# Reading a nanobody interface with an acyl-CoA thioester hydrolase

The target, an acyl-CoA thioester hydrolase from Castellaniella: MPPDRTNPPGELSIRVYYEDTDAGGVVYYANYLKFFERGRTEWLRALGMDQHTLATQERMMFVVKHADIAYRQPARLDDRILVRTAVTGLGASTIRFGQQALRDDTLLASADIQVCTVHALSFKPIRLSPSIRDLLEKALH

The starting binder, a nanobody numbered sequentially along its chain: QLQLVESGGGLVQAGGSMRLSCAASRNVYDYRVGWHRQAPGKQRELVAKIVFGSTDYADSVKGRFTISRDNTKNTVYLQMNSLKVEDTAVYYCAAFDIFLKREYWGQGTQVTVSS

Predicted starting complex, target first:
Amino acid sequence: MPPDRTNPPGELSIRVYYEDTDAGGVVYYANYLKFFERGRTEWLRALGMDQHTLATQERMMFVVKHADIAYRQPARLDDRILVRTAVTGLGASTIRFGQQALRDDTLLASADIQVCTVHALSFKPIRLSPSIRDLLEKALH
Amino acid sequence: QLQLVESGGGLVQAGGSMRLSCAASRNVYDYRVGWHRQAPGKQRELVAKIVFGSTDYADSVKGRFTISRDNTKNTVYLQMNSLKVEDTAVYYCAAFDIFLKREYWGQGTQVTVSS
Repeated sequence: MPPDRTNPPGELSIRVYYEDTDAGGVVYYANYLKFFERGRTEWLRALGMDQHTLATQERMMFVVKHADIAYRQPARLDDRILVRTAVTGLGASTIRFGQQALRDDTLLASADIQVCTVHALSFKPIRLSPSIRDLLEKALH
Repeated sequence: QLQLVESGGGLVQAGGSMRLSCAASRNVYDYRVGWHRQAPGKQRELVAKIVFGSTDYADSVKGRFTISRDNTKNTVYLQMNSLKVEDTAVYYCAAFDIFLKREYWGQGTQVTVSS
């Protein structure tokens, strides 16, 4: 029997381990970038956008163009962080994500991430295909 | 339990400018905050929205209206320039929690553009 609450699209649960913390016992701030990246990866996977397949068949990769992160409260060893991911904007070759990291109901950090779609070999920007754009537009907030 | 209070509406001549404010009872950076308007006898329409750092506008107002936010005041603004009689409407502020799917509305503020 599934649990009472459905795991909404764009949620990823991460347990904080020793490797995620600094000498002060809190999650090192840069590691939130990794948590948010994993959130975006799983969000894309849920839409059928496996990054390996995109690179080999569409010759398309995603690179971060800009990241704006606000840190509100620390996370510590053994905390369970919920990463939430949503698409908030689309350009011709860009995807903008809004992301949250929470412990229970407490907001730990929020991020505004701009991703550029690039050719896998040249790293030059390429346009989103109509099929990919259609999928992203249906999820756009 | 989010409260939204609009202000700044009133009477303005065509070609003029006006700034609406939507004061939120708490931080709404992670919400999609939108300005909607409803003219007499018409359906309510989205005019502008802001979510995180992303903004978007209805075609009818692009280049004339600007949505912005001051997170220190928990306030979202709509700057309306080059106003037309067709912009006459009640303007509503709405906030939508994009993760929890909860929607909140203000009471509206009247904007009247006279020729």

The site lies mostly on the target's β-strands. Binder Asp30, in CDR1, hydrogen-bonds to target Gln100. CDR2 meets the target around Thr88, Arg96 and Asp112, while CDR3 reaches target Arg84 to Ala86 and the terminal His141. All structures and binding outcomes here are computed, not measured.

## L100E

How is L100E expected to bind compared with the starting design?

Result: Likely better. Binder Leu100, in CDR3, only grazes target Arg84, whereas glutamate forms a salt bridge with it. Pairing these opposite charges probably explains the gain, and the substitution is kept.

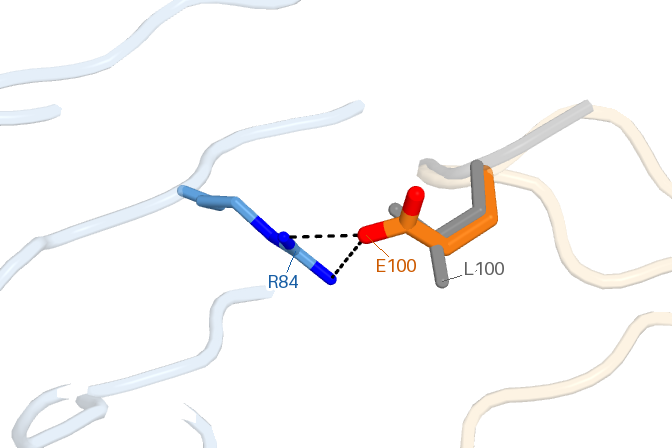
L100E beside target Arg84, with the old side chain gray, the new one orange and the target blue. The close-ups each come from a single predicted structure, whose polar contacts are dashed; the description keeps to bonds found in a majority of the models.

## N27Q/S54N/F99D/K101L

Does N27Q/S54N/F99D/K101L help or hurt binding?

Result: It is predicted to hurt greatly and is dropped. The binder cannot be placed reliably. Beforehand, its Asn27 and Lys101 are peripheral, Ser54 hydrogen-bonds to target Thr88's backbone, and Phe99 lies against target Arg84, Thr85, Ala86 and Gln100. Trading that ring for a charge is a plausible but unisolated cause.

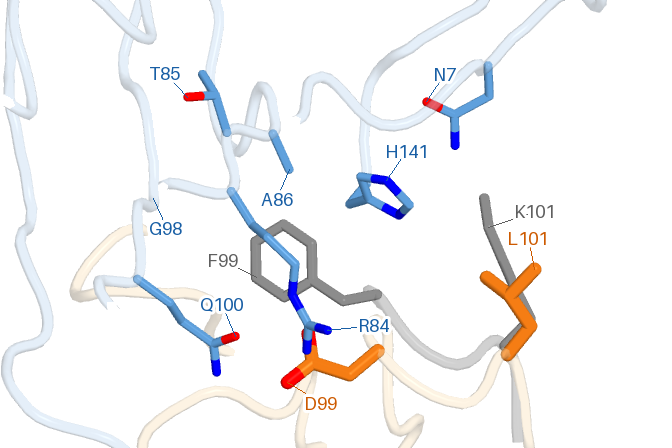
F99D/K101L laid onto the earlier pose, near target Asn7, Arg84 to Ala86, Gln100 and His141.

## R32L

Is R32L enhancing, neutral or detrimental for affinity?

Result: Detrimental in the prediction, so binder Arg32 stays. In CDR1, leucine rests against target His141, which arginine only brushes, but binder Phe52 loses target Gln99. A new contact need not be a net gain.

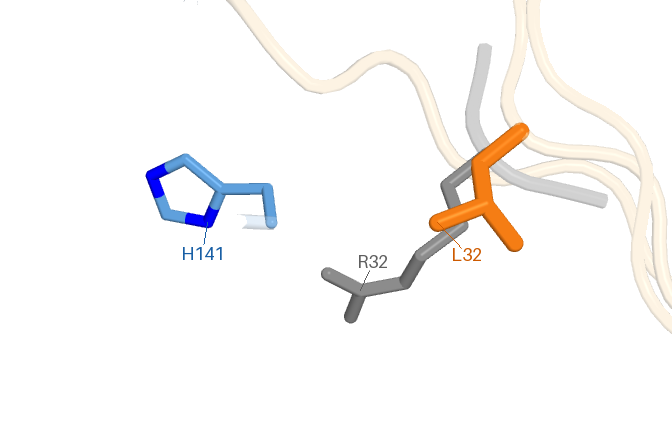
R32L beside target His141.

## D30L/K49Q/I98L/F99D

What should we expect of D30L/K49Q/I98L/F99D against the best design so far?

Result: Binding is predicted to be severely impaired, and the set is discarded. No dependable pose emerges. The binder's original Asp30 hydrogen-bonds to target Gln100 and Ser110, while its Lys49 and Ile98 engage target His141. F99D again removes a well-packed ring, though the other substitutions may share the blame.

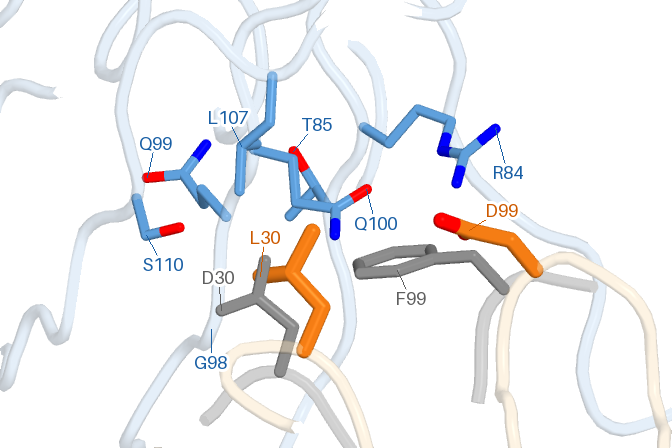
D30L/F99D laid onto the earlier pose, near target Arg84, Thr85, Gln100 and Ser110.

## K101V

Does K101V hurt or help?

Result: It hurts modelled binding, so binder Lys101 remains. This CDR3 lysine skims target Asn7 and His141. Valine makes no lasting contact, and binder Phe52 loses target Gln99. These small changes do not clearly explain the decline.

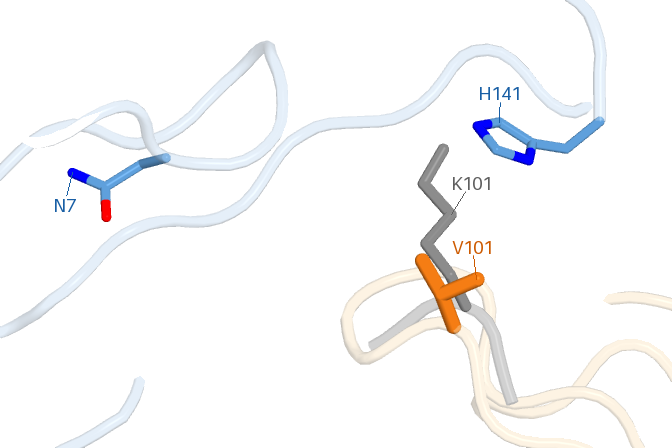
K101V near target Asn7 and His141.

## F52Y

How would you classify the effect of F52Y?

Result: Detrimental to computed affinity, and it is set aside. Binder Phe52 covers target Gly98, Gln99, Ala111 and Asp112. Tyrosine trades Gln99 for target Thr88, against which binder Ser54 stops packing. The added hydroxyl may disturb how this version of CDR2 sits.

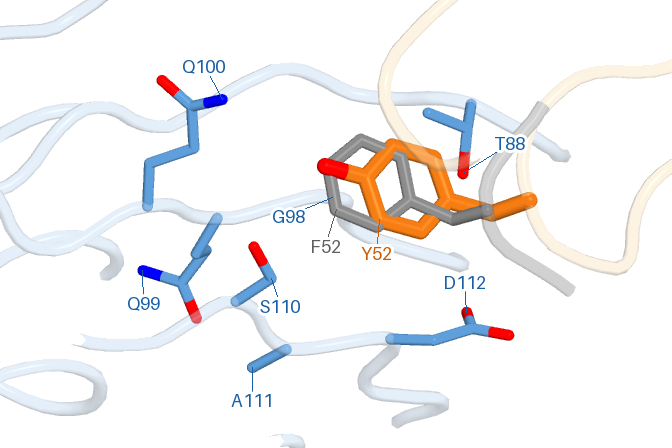
F52Y among target Thr88, Gly98, Gln99, Ala111 and Asp112.

## G53Y

How is G53Y likely to compare with the best design so far?

Result: Weaker binding is expected, and it is not kept. The backbone of binder Gly53 hydrogen-bonds to target Arg96 and Asp112, whereas tyrosine scarcely reaches target Asp68 and Asp112. Binder Lys49, Phe52 and Ser54 also lose contacts, suggesting that the bulky ring displaces CDR2 at a cost that new CDR1 packing cannot repay.

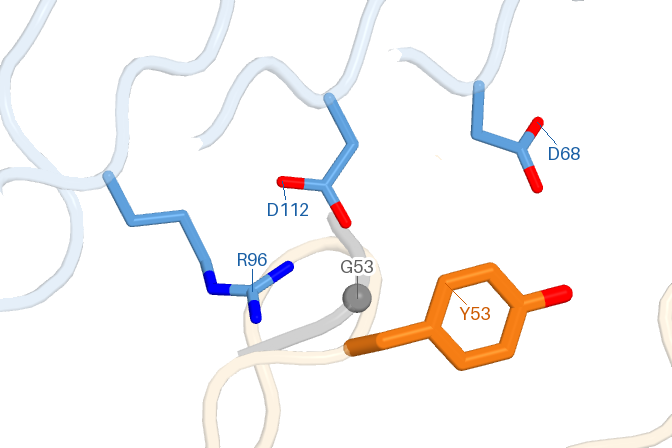
G53Y near target Asp68, Arg96 and Asp112.

## F52Y/G53N/S54R/I98F

Does F52Y/G53N/S54R/I98F help or hurt binding?

Result: It is predicted to help, and all four substitutions carry forward. The pose shifts. Binder Asn53 hydrogen-bonds to target Asp68, replacing glycine's backbone bonds. Binder Arg54 leaves target Thr88 for a salt bridge with Asp112, lying against target Arg96 despite their like charges. Binder position 98 moves from target His141 to Thr88, and binder Tyr52 retains target Gly98 and Asp112.

Since F52Y alone is unfavorable, the gain probably depends on its companions, though none can be singled out.

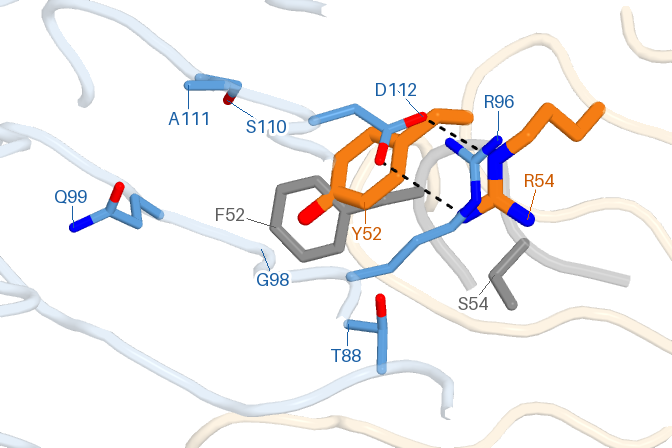
F52Y/S54R near target Thr88, Arg96, Gly98 and Asp112.

## D30N

Is D30N enhancing, neutral or detrimental?

Result: Strongly detrimental to predicted affinity, so it is dropped. Asparagine still touches target Gln100 but lacks binder Asp30's hydrogen bonds to target Gln100 and Ser110. Binder Tyr29 also loses Ser110. The amide replaces an accepting oxygen with a donor, which may spoil the pairing.

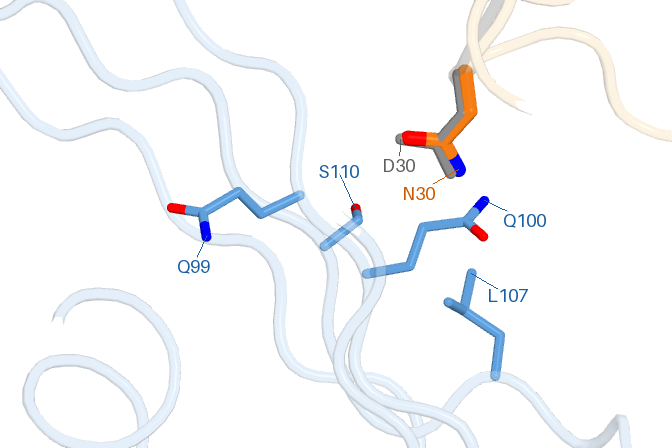
D30N near target Gln100 and Ser110.

## D30T

What binding outcome is expected for D30T?

Result: Likely much weaker, leaving the best design so far unchanged. Threonine preserves the hydrogen bond to target Gln100 but not to Ser110, and binder Tyr29 again loses that serine. Together, D30N and D30T suggest that a carboxylate serves both partners best.

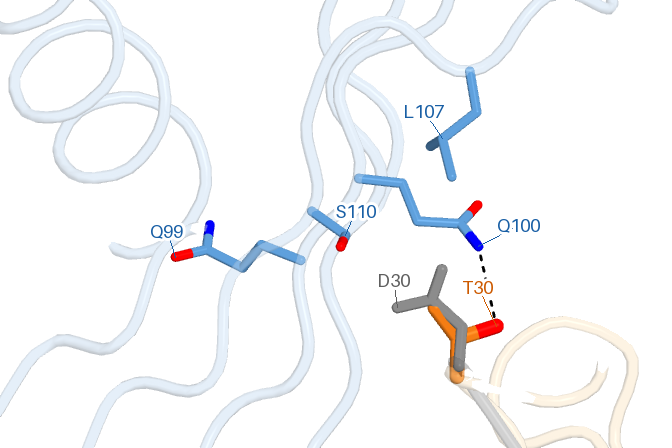
D30T near target Gln100 and Ser110.

## R54K

Does R54K hurt or help?

Result: It hurts computed binding, so binder Arg54 stays. Lysine still lies against target Arg96 but loses the salt bridge to target Asp112. Positive charge alone seems insufficient, perhaps because the bridge needs arginine's longer, forked tip.

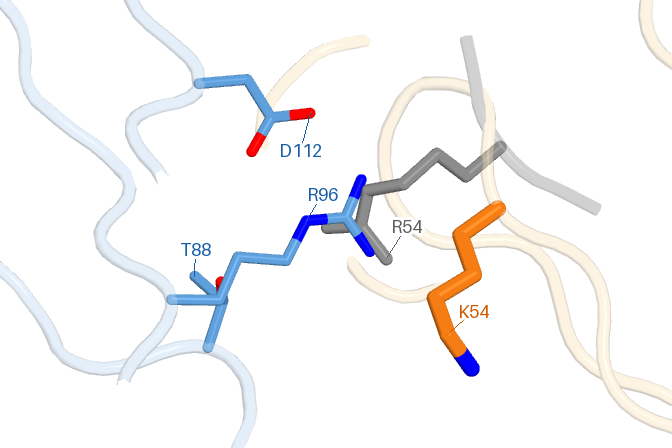
R54K near target Thr88, Arg96 and Asp112.

## F98L

Does F98L enhance affinity, reduce it or leave it alone?

Result: It reduces predicted affinity, and binder Phe98 is retained. Both side chains touch target Thr88, and binder Val51 even gains contact there. The contacts leave this decline unexplained.

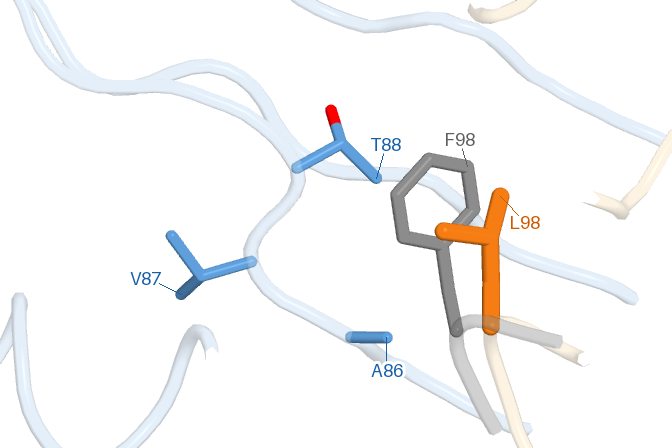
F98L beside target Ala86, Val87 and Thr88.

## F99V

How should F99V fare against the best design so far?

Result: Binding is expected to be far weaker, so binder Phe99 stays. Its ring spans target Arg84 to Ala86 and Gly98 to Gln100, and with valine the binder has no reliable placement. A small branched side chain probably cannot cover both strands. This also strengthens the suspicion about F99D.

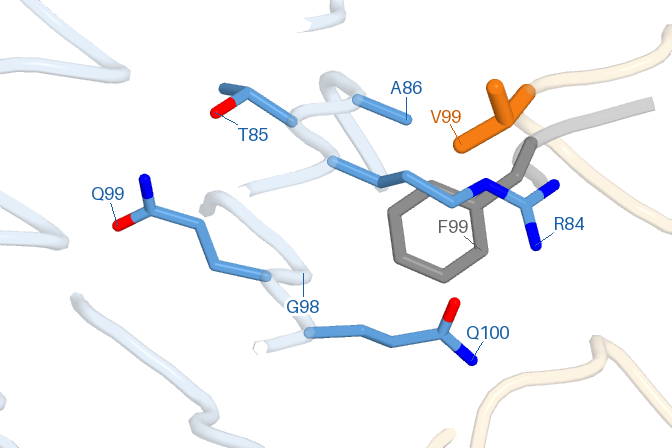
F99V near target Arg84 to Ala86 and Gly98 to Gln100.

## D30E/Y31L/V51I/F96I

Does D30E/Y31L/V51I/F96I help or hurt binding?

Result: It helps in the prediction, and the whole set is kept. Binder Glu30 preserves the hydrogen bonds to target Gln100 and Ser110 and adds packing against Ser110. Binder Ile51 reaches target Thr88, where valine makes no stable contact. Binder Leu31 and Ile96 have no steady target partner.

Elsewhere, binder Tyr52 gains target Ala111 and binder Phe98 gains target Leu140. A closer fit may explain the improvement, but the credit belongs to the group.

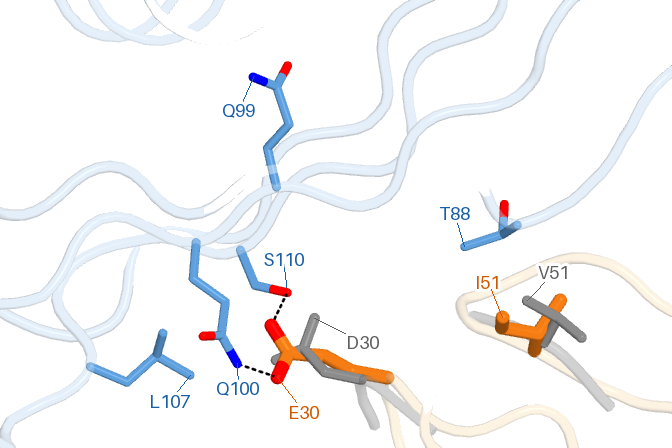
D30E/V51I near target Thr88, Gln100 and Ser110.

## R54N

Is R54N enhancing, neutral or detrimental?

Result: Highly detrimental to modelled affinity, and it is discarded. Asparagine exchanges the salt bridge to target Asp112 for a hydrogen bond and no longer touches target Arg96. Binder Glu30 also leaves target Gln100 for a salt bridge with Arg72. As with lysine, losing the Asp112 bridge appears costly.

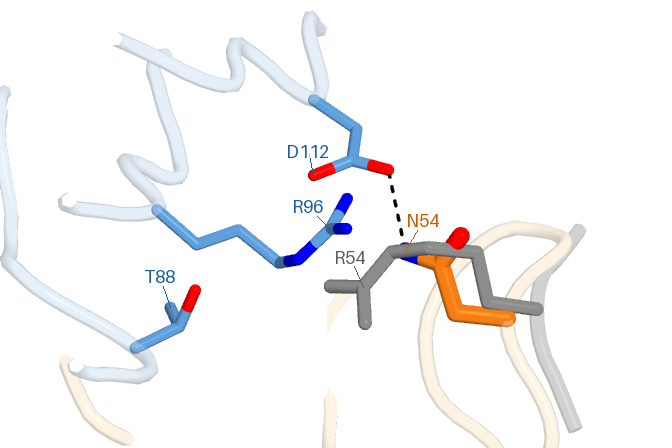
R54N near target Thr88, Arg96 and Asp112.

## F98W

What is the expected outcome of F98W?

Result: Likely much poorer binding, so binder Phe98 remains. Tryptophan keeps the contacts with target Thr88 and Leu140, but binder Glu30 again switches from target Gln100 to Arg72. The larger ring may nudge the binder enough to disturb CDR1.

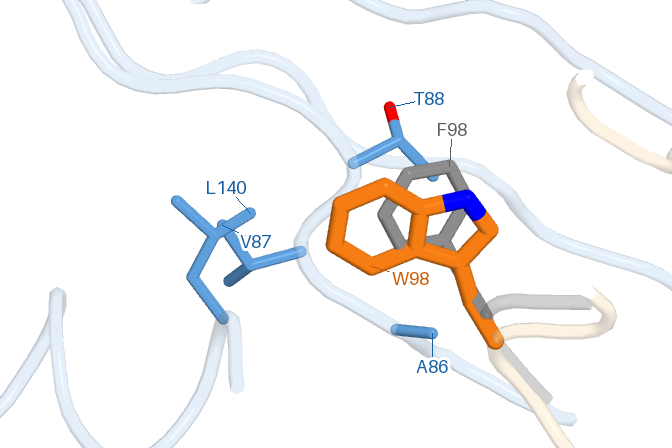
F98W near target Ala86, Val87, Thr88 and Leu140.

## The resulting design

The best design overall carries D30E/Y31L/V51I/F52Y/G53N/S54R/F96I/I98F/L100E. It is predicted to bind far better than the starting design, with a confidently modelled interface.

Its sequence: QLQLVESGGGLVQAGGSMRLSCAASRNVYELRVGWHRQAPGKQRELVAKIIYNRTDYADSVKGRFTISRDNTKNTVYLQMNSLKVEDTAVYYCAAIDFFEKREYWGQGTQVTVSS

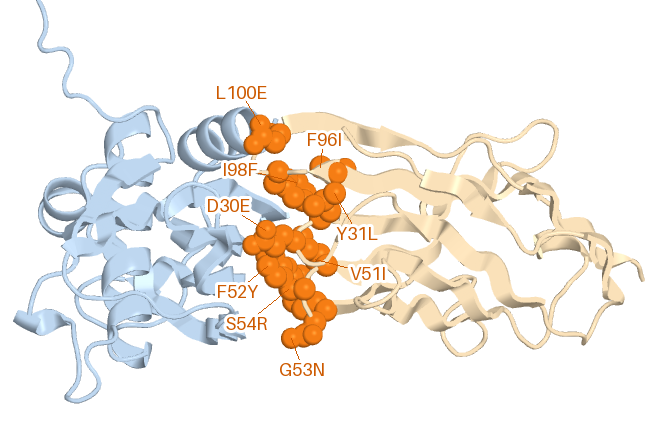
The whole complex, with the target pale blue, the binder pale orange and substituted side chains as orange spheres.

## What this target wants from a binder

The predictions favor an anchor in each binder loop. In CDR1, it is a carboxylate at position 30, bonding to target Gln100 and Ser110. In CDR2, it is arginine at 54, bridging to target Asp112. In CDR3, it is phenylalanine at 99, lying across two target strands.

They also favor binder Glu100 opposite target Arg84, and binder Phe98 against target Thr88 and Leu140. The binder's hydrophobic Ile51, aromatic Tyr52 and polar Asn53 complete the interface, though they are supported only in combinations.

The same predictions argue against neutral asparagine or threonine at binder position 30, tyrosine at 53, lysine or asparagine in place of Arg54, leucine or tryptophan at 98, and small side chains at 99. Even the binder's peripheral Arg32 and Lys101 fare better than the hydrophobic replacements tried.